The target is small ribosomal subunit protein bS16 from Blochmanniella pennsylvanica.

Target sequence: MVRIRLARGGHKKTPFYHIVITDSRSARDGRFIERVGFFSPIKFSNRTGLGLRVNLERVKYWLYKGASPSDRVLKLIKNL

Starting antibody Fv, with heavy (HC) and light (LC) chains each numbered sequentially: VH: QVQLQQSGPELVKPGASVKISCKASGYTFTKYVMSWVKQRPGEGPEWIGRIMPEDGDTSSTGKFKDKATLTADKSSNTAYIHLSSLTSEDSAVYFCARDDFLGFTEYWGQGTTLTVSS VL: DIQMTQSPASLSASVGEAVTITCRLSENAKFLLAWYQQKQGKSPQLLVYREDSLKEGVPSRFSGSGSGTQFSLKINSLQPEDFGTYYCQHRYGTSTTFGGGTKLEIK

Predicted structure:
């Protein structure tokens, strides 16, 4: 199953997530098919407009291919 | 404005094949998935499958995988459903519908009535 | 696959009344549920998507709600043009399923 999920970024003191396309059969930390954006919870909660970036064309493509977004991803893209 | 214009009604004999067309206009054809839906009289819609016109990738339910073949012609902005080995159970209205980015069927063609009769 | 049960199968109501149509799924829809109206002889028309978002141009008397496995379409202050058949739709992965439908007749 192809999924759209958040993957923890490498910054050790500040939460940061990549928005990634993965295959659940081979998915491990650091393994993904494509990165389609990022999410910084701190910047997003401050309403700066800088905490969320989504390549919507690539997300649309993968959704059309039947990718399953996680609940967290769905909440982020719901109003885009 | 988005428009999906389907080919006209078909009356065919059992065992024959038919190809129904759906011509799209008012949007970029290759950027949206096209779904096909079957509806028999008095019944609800039944999803057949979908095609991504950009690369021709398709998916369908197992019920229709040996019955229906979905294709798209990017040069004419037209999607097709080919139905084979027709029986009376294939008599229905067939719709094409363009999916939105979350996969909901947002715009519908007018429907094509298929009648399979001896 | 996800099983859907739409209820009631038919419903009669008067102009001005409120009605509620329910769709119950065997699994959580996760914002991947939509509602359609179909008038006799016409194609279905999208009303509500992502469980509670109205399509542009749909009157505000329509509303969708729900969570988990139960979802509802409510029509407040029913109008003569609201009669027809209503369907829920669920999408998961590459597949989609329509509910069995609710025929709404105006008294």
């Amino acid at each position: 199953m192809v999924r759209i999920r958040l993957a923890r970024g490498g910054h050790k003191k500040t939460p940061f997530y990549h928005i990634v396309i993965t295959d659940s059969r081979s998915a491990r930390d650091g393994r993904f098919i494509e990165r389609v954006g990022f999410f910084s919870p701190i910047k997003f909660s401050n309403r700066t407009g800088l905490g969320l970036r989504v390549n919507l064309e690539r997300v649309k493509y993968w959704l059309y291919k039947g990718a399953s977004p996680s609940d967290r991803v769905l909440k982020l893209i719901k109003n885009l | 404005q988005v428009q999906l214009q389907q080919s006209g009604p078909e009356l065919v004999k059992p065992g024959a094949s038919v190809k129904i067309s759906c011509k799209a206009s008012g949007y970029t054809f290759t950027k949206y998935v096209m779904s096909w839906v079957k509806q028999r009289p008095g019944e609800g819609p039944e999803w057949i499958g979908r095609i991504m016109p950009e690369d021709g990738d398709t998916s369908s339910t197992g019920k229709f995988k040996d019955k229906a073949t979905l294709t798209a012609d990017k040069s004419s902005n037209t999607a097709y459903i080919h139905l084979s080995s027709l029986t009376s159970e294939d008599s229905a209205v067939y719709f094409c519908a363009r999916d939105d980015f979350l996969g909901f069927t947002e715009y519908w063609g007018q429907g094509t009535t298929l009648t399979v009769s001896s | 696959d996800i099983q859907m049960t739409q209820s009631p199968a038919s419903l009669s109501a008067s102009v001005g009344e409120a009605v509620t149509i329910t769709c119950r799924l065997s699994e959580n829809a996760k914002f991947l549920l939509a509602w359609y109206q179909q008038k006799q002889g016409k194609s279905p028309q999208l009303l509500v998507y992502r469980e509670d978002s109205l399509k542009e141009g749909v009157p505000s008397r329509f509303s969708g709600s729900g969570s988990g496995t139960q979802f509802s379409l409510k029509i407040n202050s029913l109008q003569p043009e609201d009669f027809g058949t209503y369907y829920c739709q669920h999408r998961y992965g590459t597949s989609t399923t329509f509910g069995g439908g609710t025929k709404l007749e105006i008294k």

All structures and binding effects described here are computed predictions, not experimental measurements.

## Round 1

Following HC M52I+F101Y+T105L, predicted binding is enhanced, and the variant becomes the template, the design on which further mutations are made. The starting antibody has no reliable pose. Now HC Tyr101 lies against target Leu56, Lys60, Leu63 and Tyr64 and hydrogen-bonds to Tyr64 through its backbone. It also bonds to the target's Leu80 backbone, which a phenylalanine side chain cannot do. HC Ile52 rests on target Tyr64 and Lys65, while HC Leu105 makes no lasting contact. Their individual contributions are unresolved.

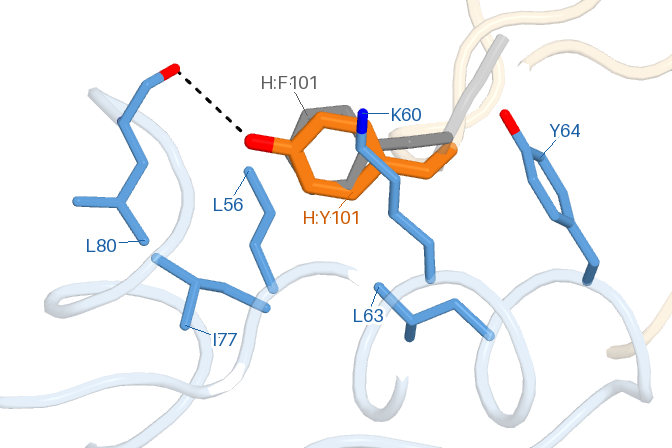
HC F101Y beside target Leu56, Lys60, Leu63, Tyr64, Ile77 and Leu80, with the old side chain gray, the new one orange and target residues blue. Here and below, any dashes link polar atoms that lie close in one sampled model; some don't hold up in repeat predictions, and the text doesn't count them.

## Round 2

The HC I52L and LC F31L+R50N variant is predicted to perform on par with the template, which is retained. HC Leu52 only grazes target Tyr64 and Lys65, and LC Leu31 gives up the phenylalanine's packing on target Leu63, Pro69 and Leu74. LC Asn50 keeps just the hydrogen bond to the target's Lys78 backbone. The contacts do not explain why these losses cost so little.

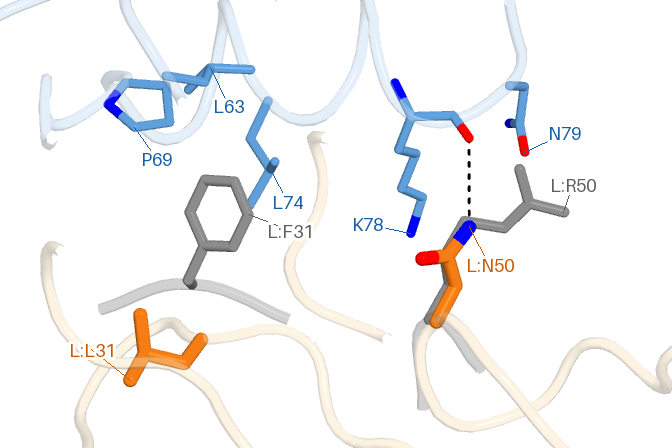
LC F31L+R50N near target Leu63, Pro69, Leu74, Lys78 and Asn79.

## Round 3

If the template undergoes HC R50V+Y101W and LC R50D, the complex is expected to form far less readily. No credible pose remains. Valine cannot reproduce the hydrogen bond from HC Arg50 to the target's Tyr64 backbone, and tryptophan may crowd the site of HC Tyr101. Aspartate also reverses the charge of LC Arg50, which bonded to target Lys78 and Asn79.

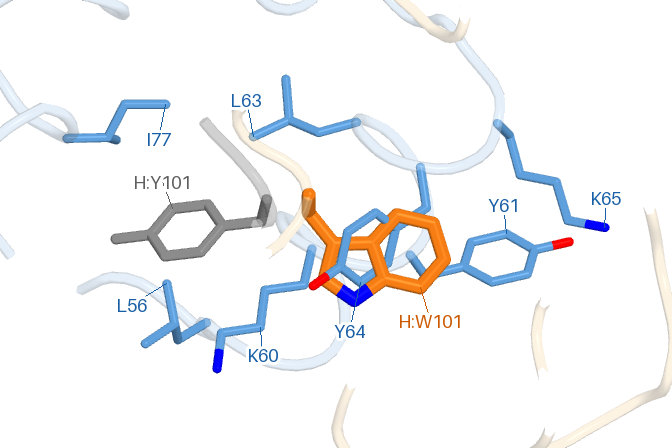
HC Y101W, laid onto the template's pose, near target Leu56, Lys60, Leu63 and Tyr64.

## Round 4

Given HC V33I+D99L and LC L32M, modelled binding drops sharply, leaving no dependable pose. HC Val33 packed on target Tyr64, HC Asp99 bonded to that residue through its backbone, and LC Leu32 packed on target Leu74 and Lys78. Added bulk or lost polarity beside Tyr64 could be responsible.

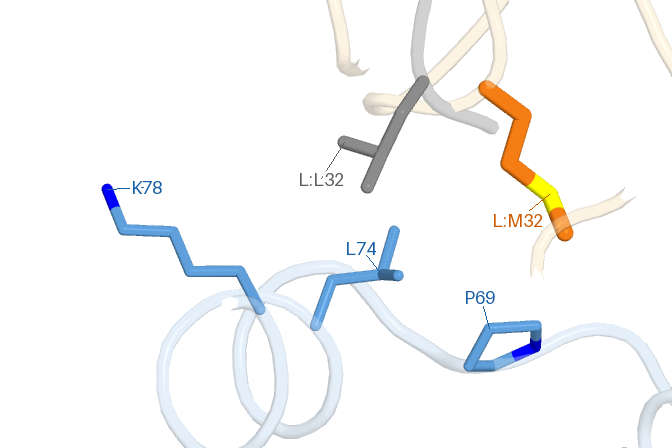
LC L32M near target Pro69, Leu74 and Lys78.

## Round 5

Predicted binding with HC Y32L+R50N+I52F worsens greatly, and the pose becomes uncertain. HC Tyr32 only brushed target Tyr64, but HC Arg50 bonded to its backbone and HC Ile52 packed on it and Lys65. Asparagine may lack the reach, and phenylalanine may be too large. Both replacements of HC Arg50 accompany heavy losses, although neither is tested alone.

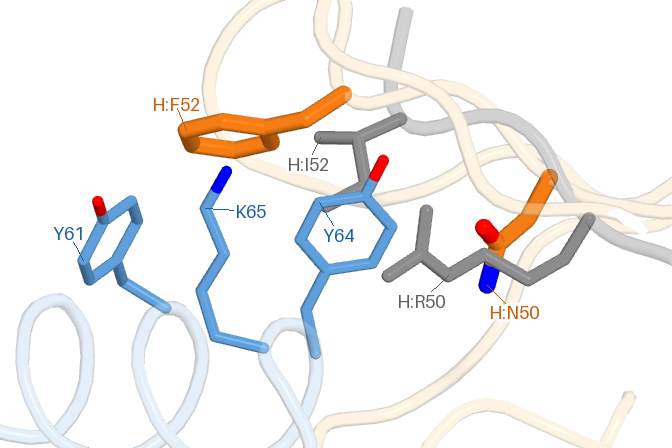
HC R50N+I52F near target Tyr61, Tyr64 and Lys65.

## Round 6

Following HC K31F+L102S, computed binding is greatly reduced, with no convincing pose. The template's HC Lys31 forms a salt bridge with target Glu57, and HC Leu102 packs on target Lys78. An oily ring is a poor partner for a carboxylate, and serine offers little nonpolar surface, so either mutation may contribute.

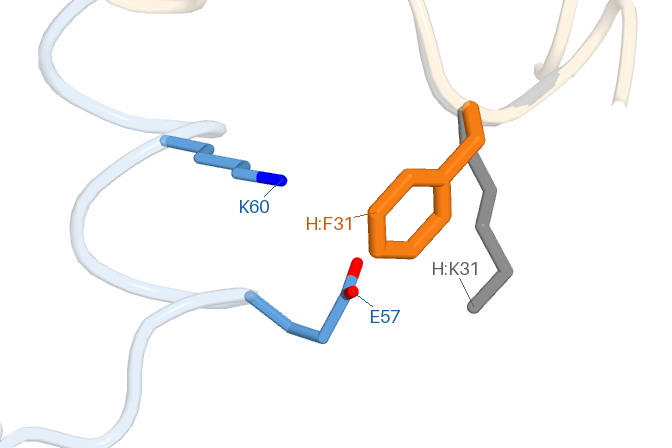
HC K31F, laid onto the template's pose, near target Glu57 and Lys60.

## Round 7

The HC V33W and LC R50Y+E51D variant is predicted to perform far worse than the template and lacks a reliable pose. Tryptophan adds considerable bulk where HC Val33 met target Tyr64. The other mutations replace LC Arg50, which bonded to target Lys78 and Asn79, and shorten LC Glu51, a salt-bridge partner of Lys78. Crowding is one plausible cause.

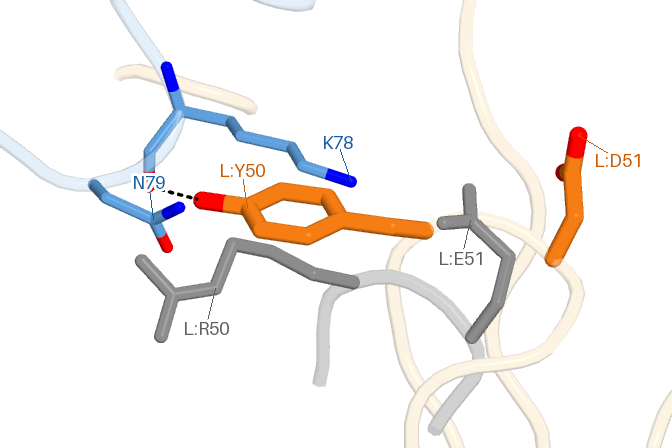
LC R50Y+E51D near target Lys78 and Asn79.

## Round 8

If the template undergoes HC D55Y+Y101I, the complex is expected to form much less readily. No pose can be assigned with confidence. Tyrosine cannot maintain the salt bridge from HC Asp55 to target Lys65. Isoleucine lacks both the ring and the hydroxyl with which HC Tyr101 engaged the target around Leu63 and Leu80.

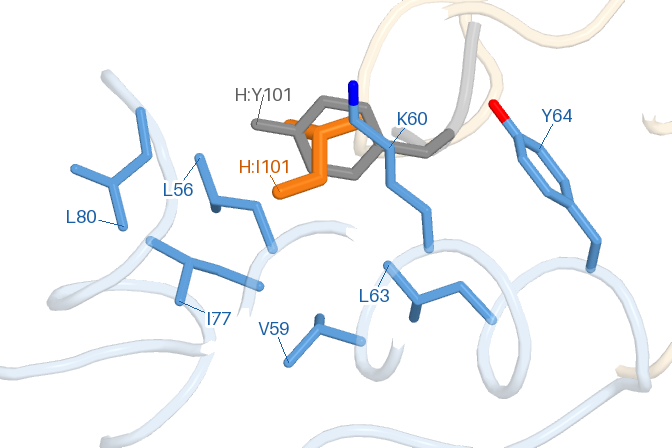
HC Y101I near target Leu56, Lys60, Leu63, Tyr64 and Leu80.

## Round 9

Given HC V33S and LC K30Y+L32F, predicted binding stays level, and the template is unchanged. HC Ser33 still packs on target Tyr64, suggesting that a small residue suffices. LC Phe32 preserves the leucine's contacts with target Leu74 and Lys78. LC Tyr30 lightly touches target Pro69 and Leu74, where lysine had no steady partner.

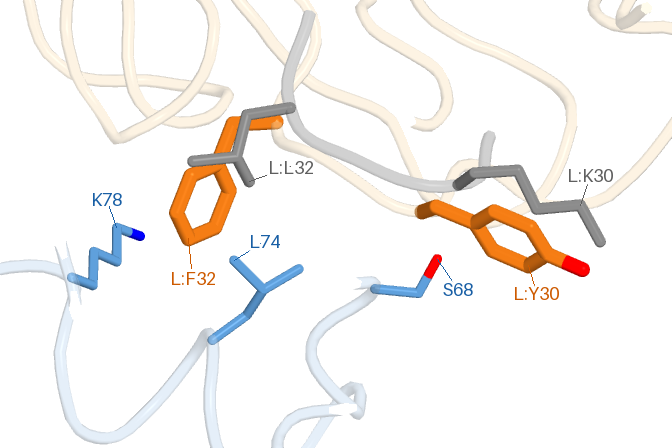
LC K30Y+L32F near target Ser68, Leu74 and Lys78.

## Round 10

Modelled binding with HC K31S and LC E51A improves, and this variant becomes the template. The mutations remove salt bridges to target Glu57 and Lys78, respectively. HC Ser31 only skims target Tyr64, and LC Ala51 has no stable contact. Elsewhere, some packing is lost, but LC Lys30 gains a salt bridge to target Asp71 and packs on Leu74. The smaller residues may let the antibody settle differently, and exposed salt bridges often contribute little because water competes for the charges.

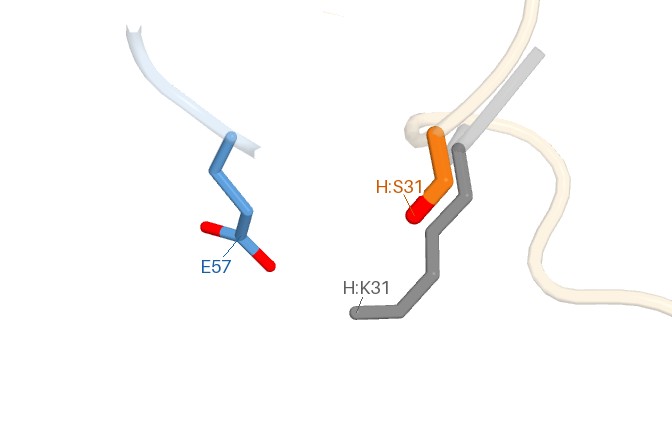
HC K31S near target Glu57.

## Round 11

Following HC Y32P+V33M+D55Y, predicted binding is sharply reduced, and no trustworthy pose emerges. Proline may distort the loop where HC Tyr32 and Val33 met target Tyr64, while methionine again enlarges HC position 33. As in round 8, HC Asp55 loses the charge that paired with target Lys65.

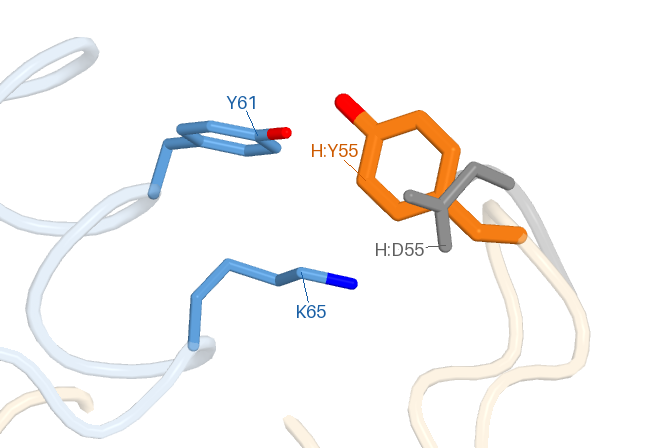
HC D55Y near target Tyr61 and Lys65.

## Round 12

The HC V33A+E54Y and LC S53N variant is predicted to outperform the template and replaces it. HC Ala33 keeps the packing on target Tyr64 and adds a backbone hydrogen bond to it, perhaps because alanine allows a closer approach. HC Tyr54 grazes target Arg58 and Tyr61, which glutamate did not steadily reach, and LC position 53 remains without a regular partner. HC Ser31 now bonds to target Glu57 and Lys60, and HC Asp55 to Tyr61, although HC Tyr101 loses contact with Tyr64.

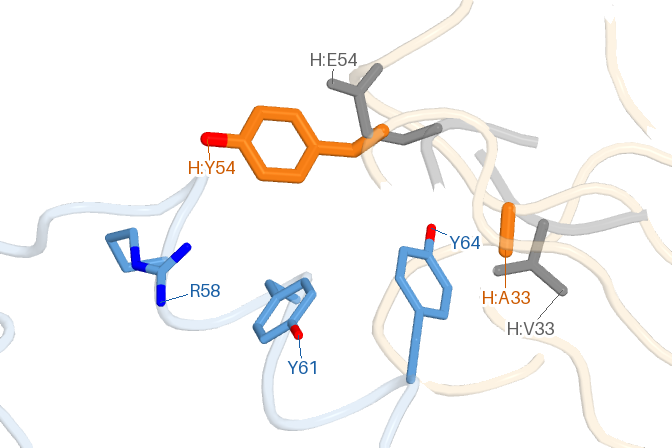
HC V33A+E54Y near target Arg58, Tyr61 and Tyr64.

## Round 13

If the template undergoes HC F104G and LC L32F, the complex is expected to form more readily, and both mutations are carried forward. HC position 104 has no steady contact before or after, and LC Phe32 packs on target Leu74 as leucine did. HC Arg50 gains packing on target Tyr64, HC Asp99 a further hydrogen bond to it, and HC Asp100 packing on Lys60, while the backbone bonds from HC Ser31 and Ala33 lapse. The benefit may be indirect, with glycine letting CDR-H3 adjust.

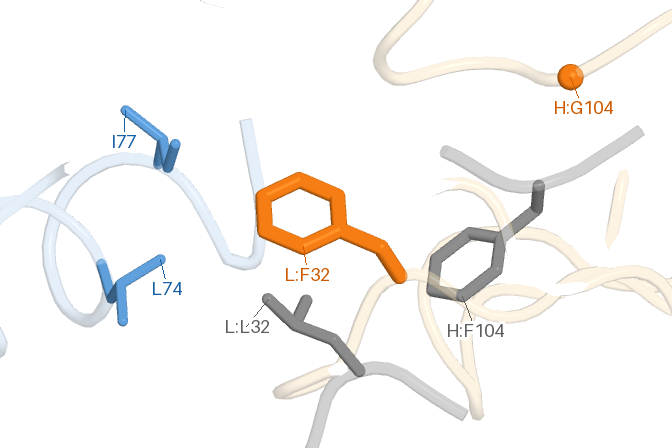
HC F104G and LC L32F with target Leu74 and Ile77.

## Round 14

Given HC D99W and LC K30Y, computed binding drops, and the template stands. HC Trp99 keeps the backbone bond and packing with target Tyr64 but loses aspartate's side-chain hydrogen bond. LC Tyr30 packs on target Leu74 as lysine did, and neighboring contacts shift both ways. Since LC K30Y appeared in round 9 without a net penalty, HC D99W is the likelier cause.

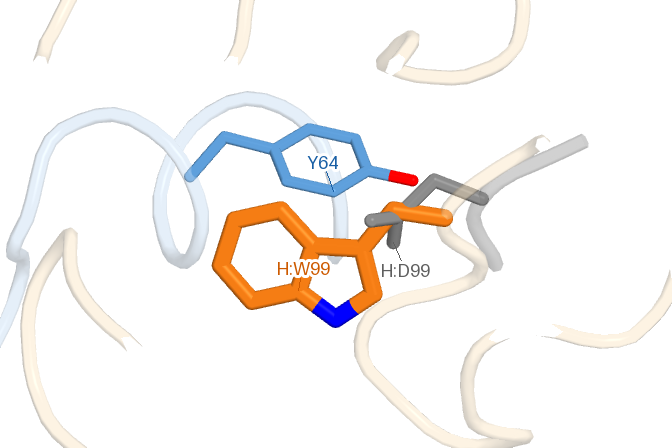
HC D99W beside target Tyr64.

## Round 15

Predicted binding with HC A33W+L102M and LC R91L worsens markedly. HC Trp33 extends its packing from target Tyr64 to Lys60 and Tyr61, and HC Met102 adds target Leu63 to its contact with Lys60. LC Leu91 loses the arginine's slight touch on Tyr64. Meanwhile, hydrogen bonds from HC Ser31, Arg50 and Asp55 to the target disappear, suggesting that the added bulk displaces polar partners.

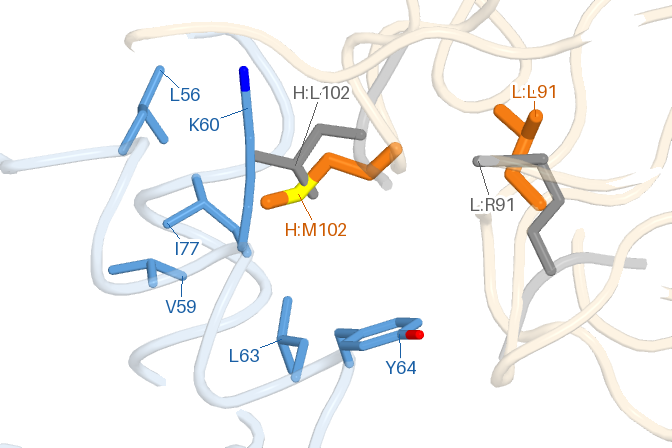
HC L102M and LC R91L near target Lys60, Leu63, Tyr64 and Ile77.

## Round 16

Following HC G103V and LC S95L, predicted binding is essentially unaltered, so the template is kept. Neither position steadily contacts the target before or after mutation. New packing of HC Leu102 on target Ile77 and LC Tyr92 on target Pro69 brings no clear benefit.

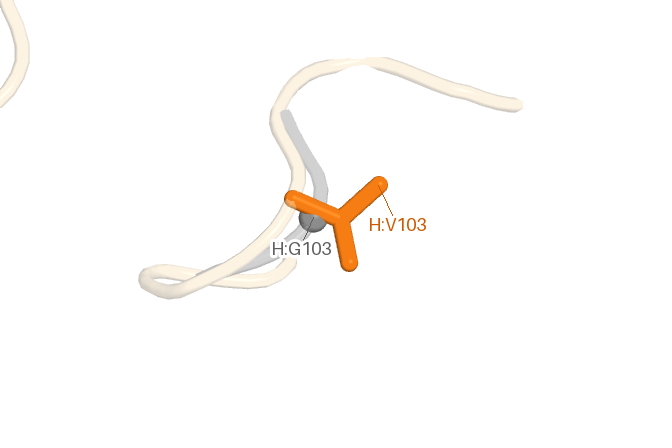
HC G103V, with no target residue close enough to be drawn.

## What the predictions favor

The best design comes from round 13 and carries HC K31S+V33A+M52I+E54Y+F101Y+F104G+T105L and LC L32F+E51A+S53N. Its modelled interface is confident, and its predicted binding far exceeds that of the starting antibody.

Final sequence: VH: QVQLQQSGPELVKPGASVKISCKASGYTFTSYAMSWVKQRPGEGPEWIGRIIPYDGDTSSTGKFKDKATLTADKSSNTAYIHLSSLTSEDSAVYFCARDDYLGGLEYWGQGTTLTVSS VL: DIQMTQSPASLSASVGEAVTITCRLSENAKFFLAWYQQKQGKSPQLLVYRADNLKEGVPSRFSGSGSGTQFSLKINSLQPEDFGTYYCQHRYGTSTTFGGGTKLEIK

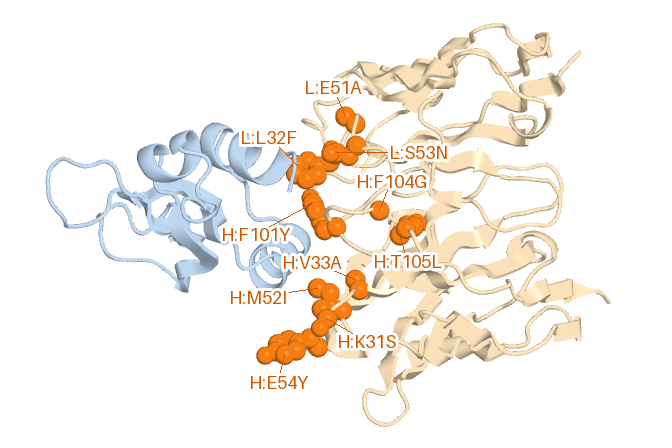
The final complex, with the target pale blue, the binder pale orange and side chains that differ from the start as orange spheres.

The predictions favor a close fit around target Tyr64, with packing from HC Ala33, Ile52 and Tyr101 and hydrogen bonds from HC Arg50 and Asp99. HC Tyr101 also covers target Lys60 and Leu63. Acidic residues suit the nearby target lysines: HC Asp55 and Asp57 pair with Lys65, and HC Asp100 with Lys60. The small, polar HC Ser31 serves target Glu57.

The target's Leu74, Ile77 and Lys78 patch accommodates the aromatic LC Phe31 and Phe32. LC Asp52 pairs with Lys78, while LC Arg50 and Asn53 bond to its backbone.

The main things to avoid appear to be anything larger than valine at HC position 33 and replacement of HC Arg50, Asp55, Asp99, Tyr101 or Leu102. Every such variant is predicted to bind worse, although each carries other mutations that may share responsibility.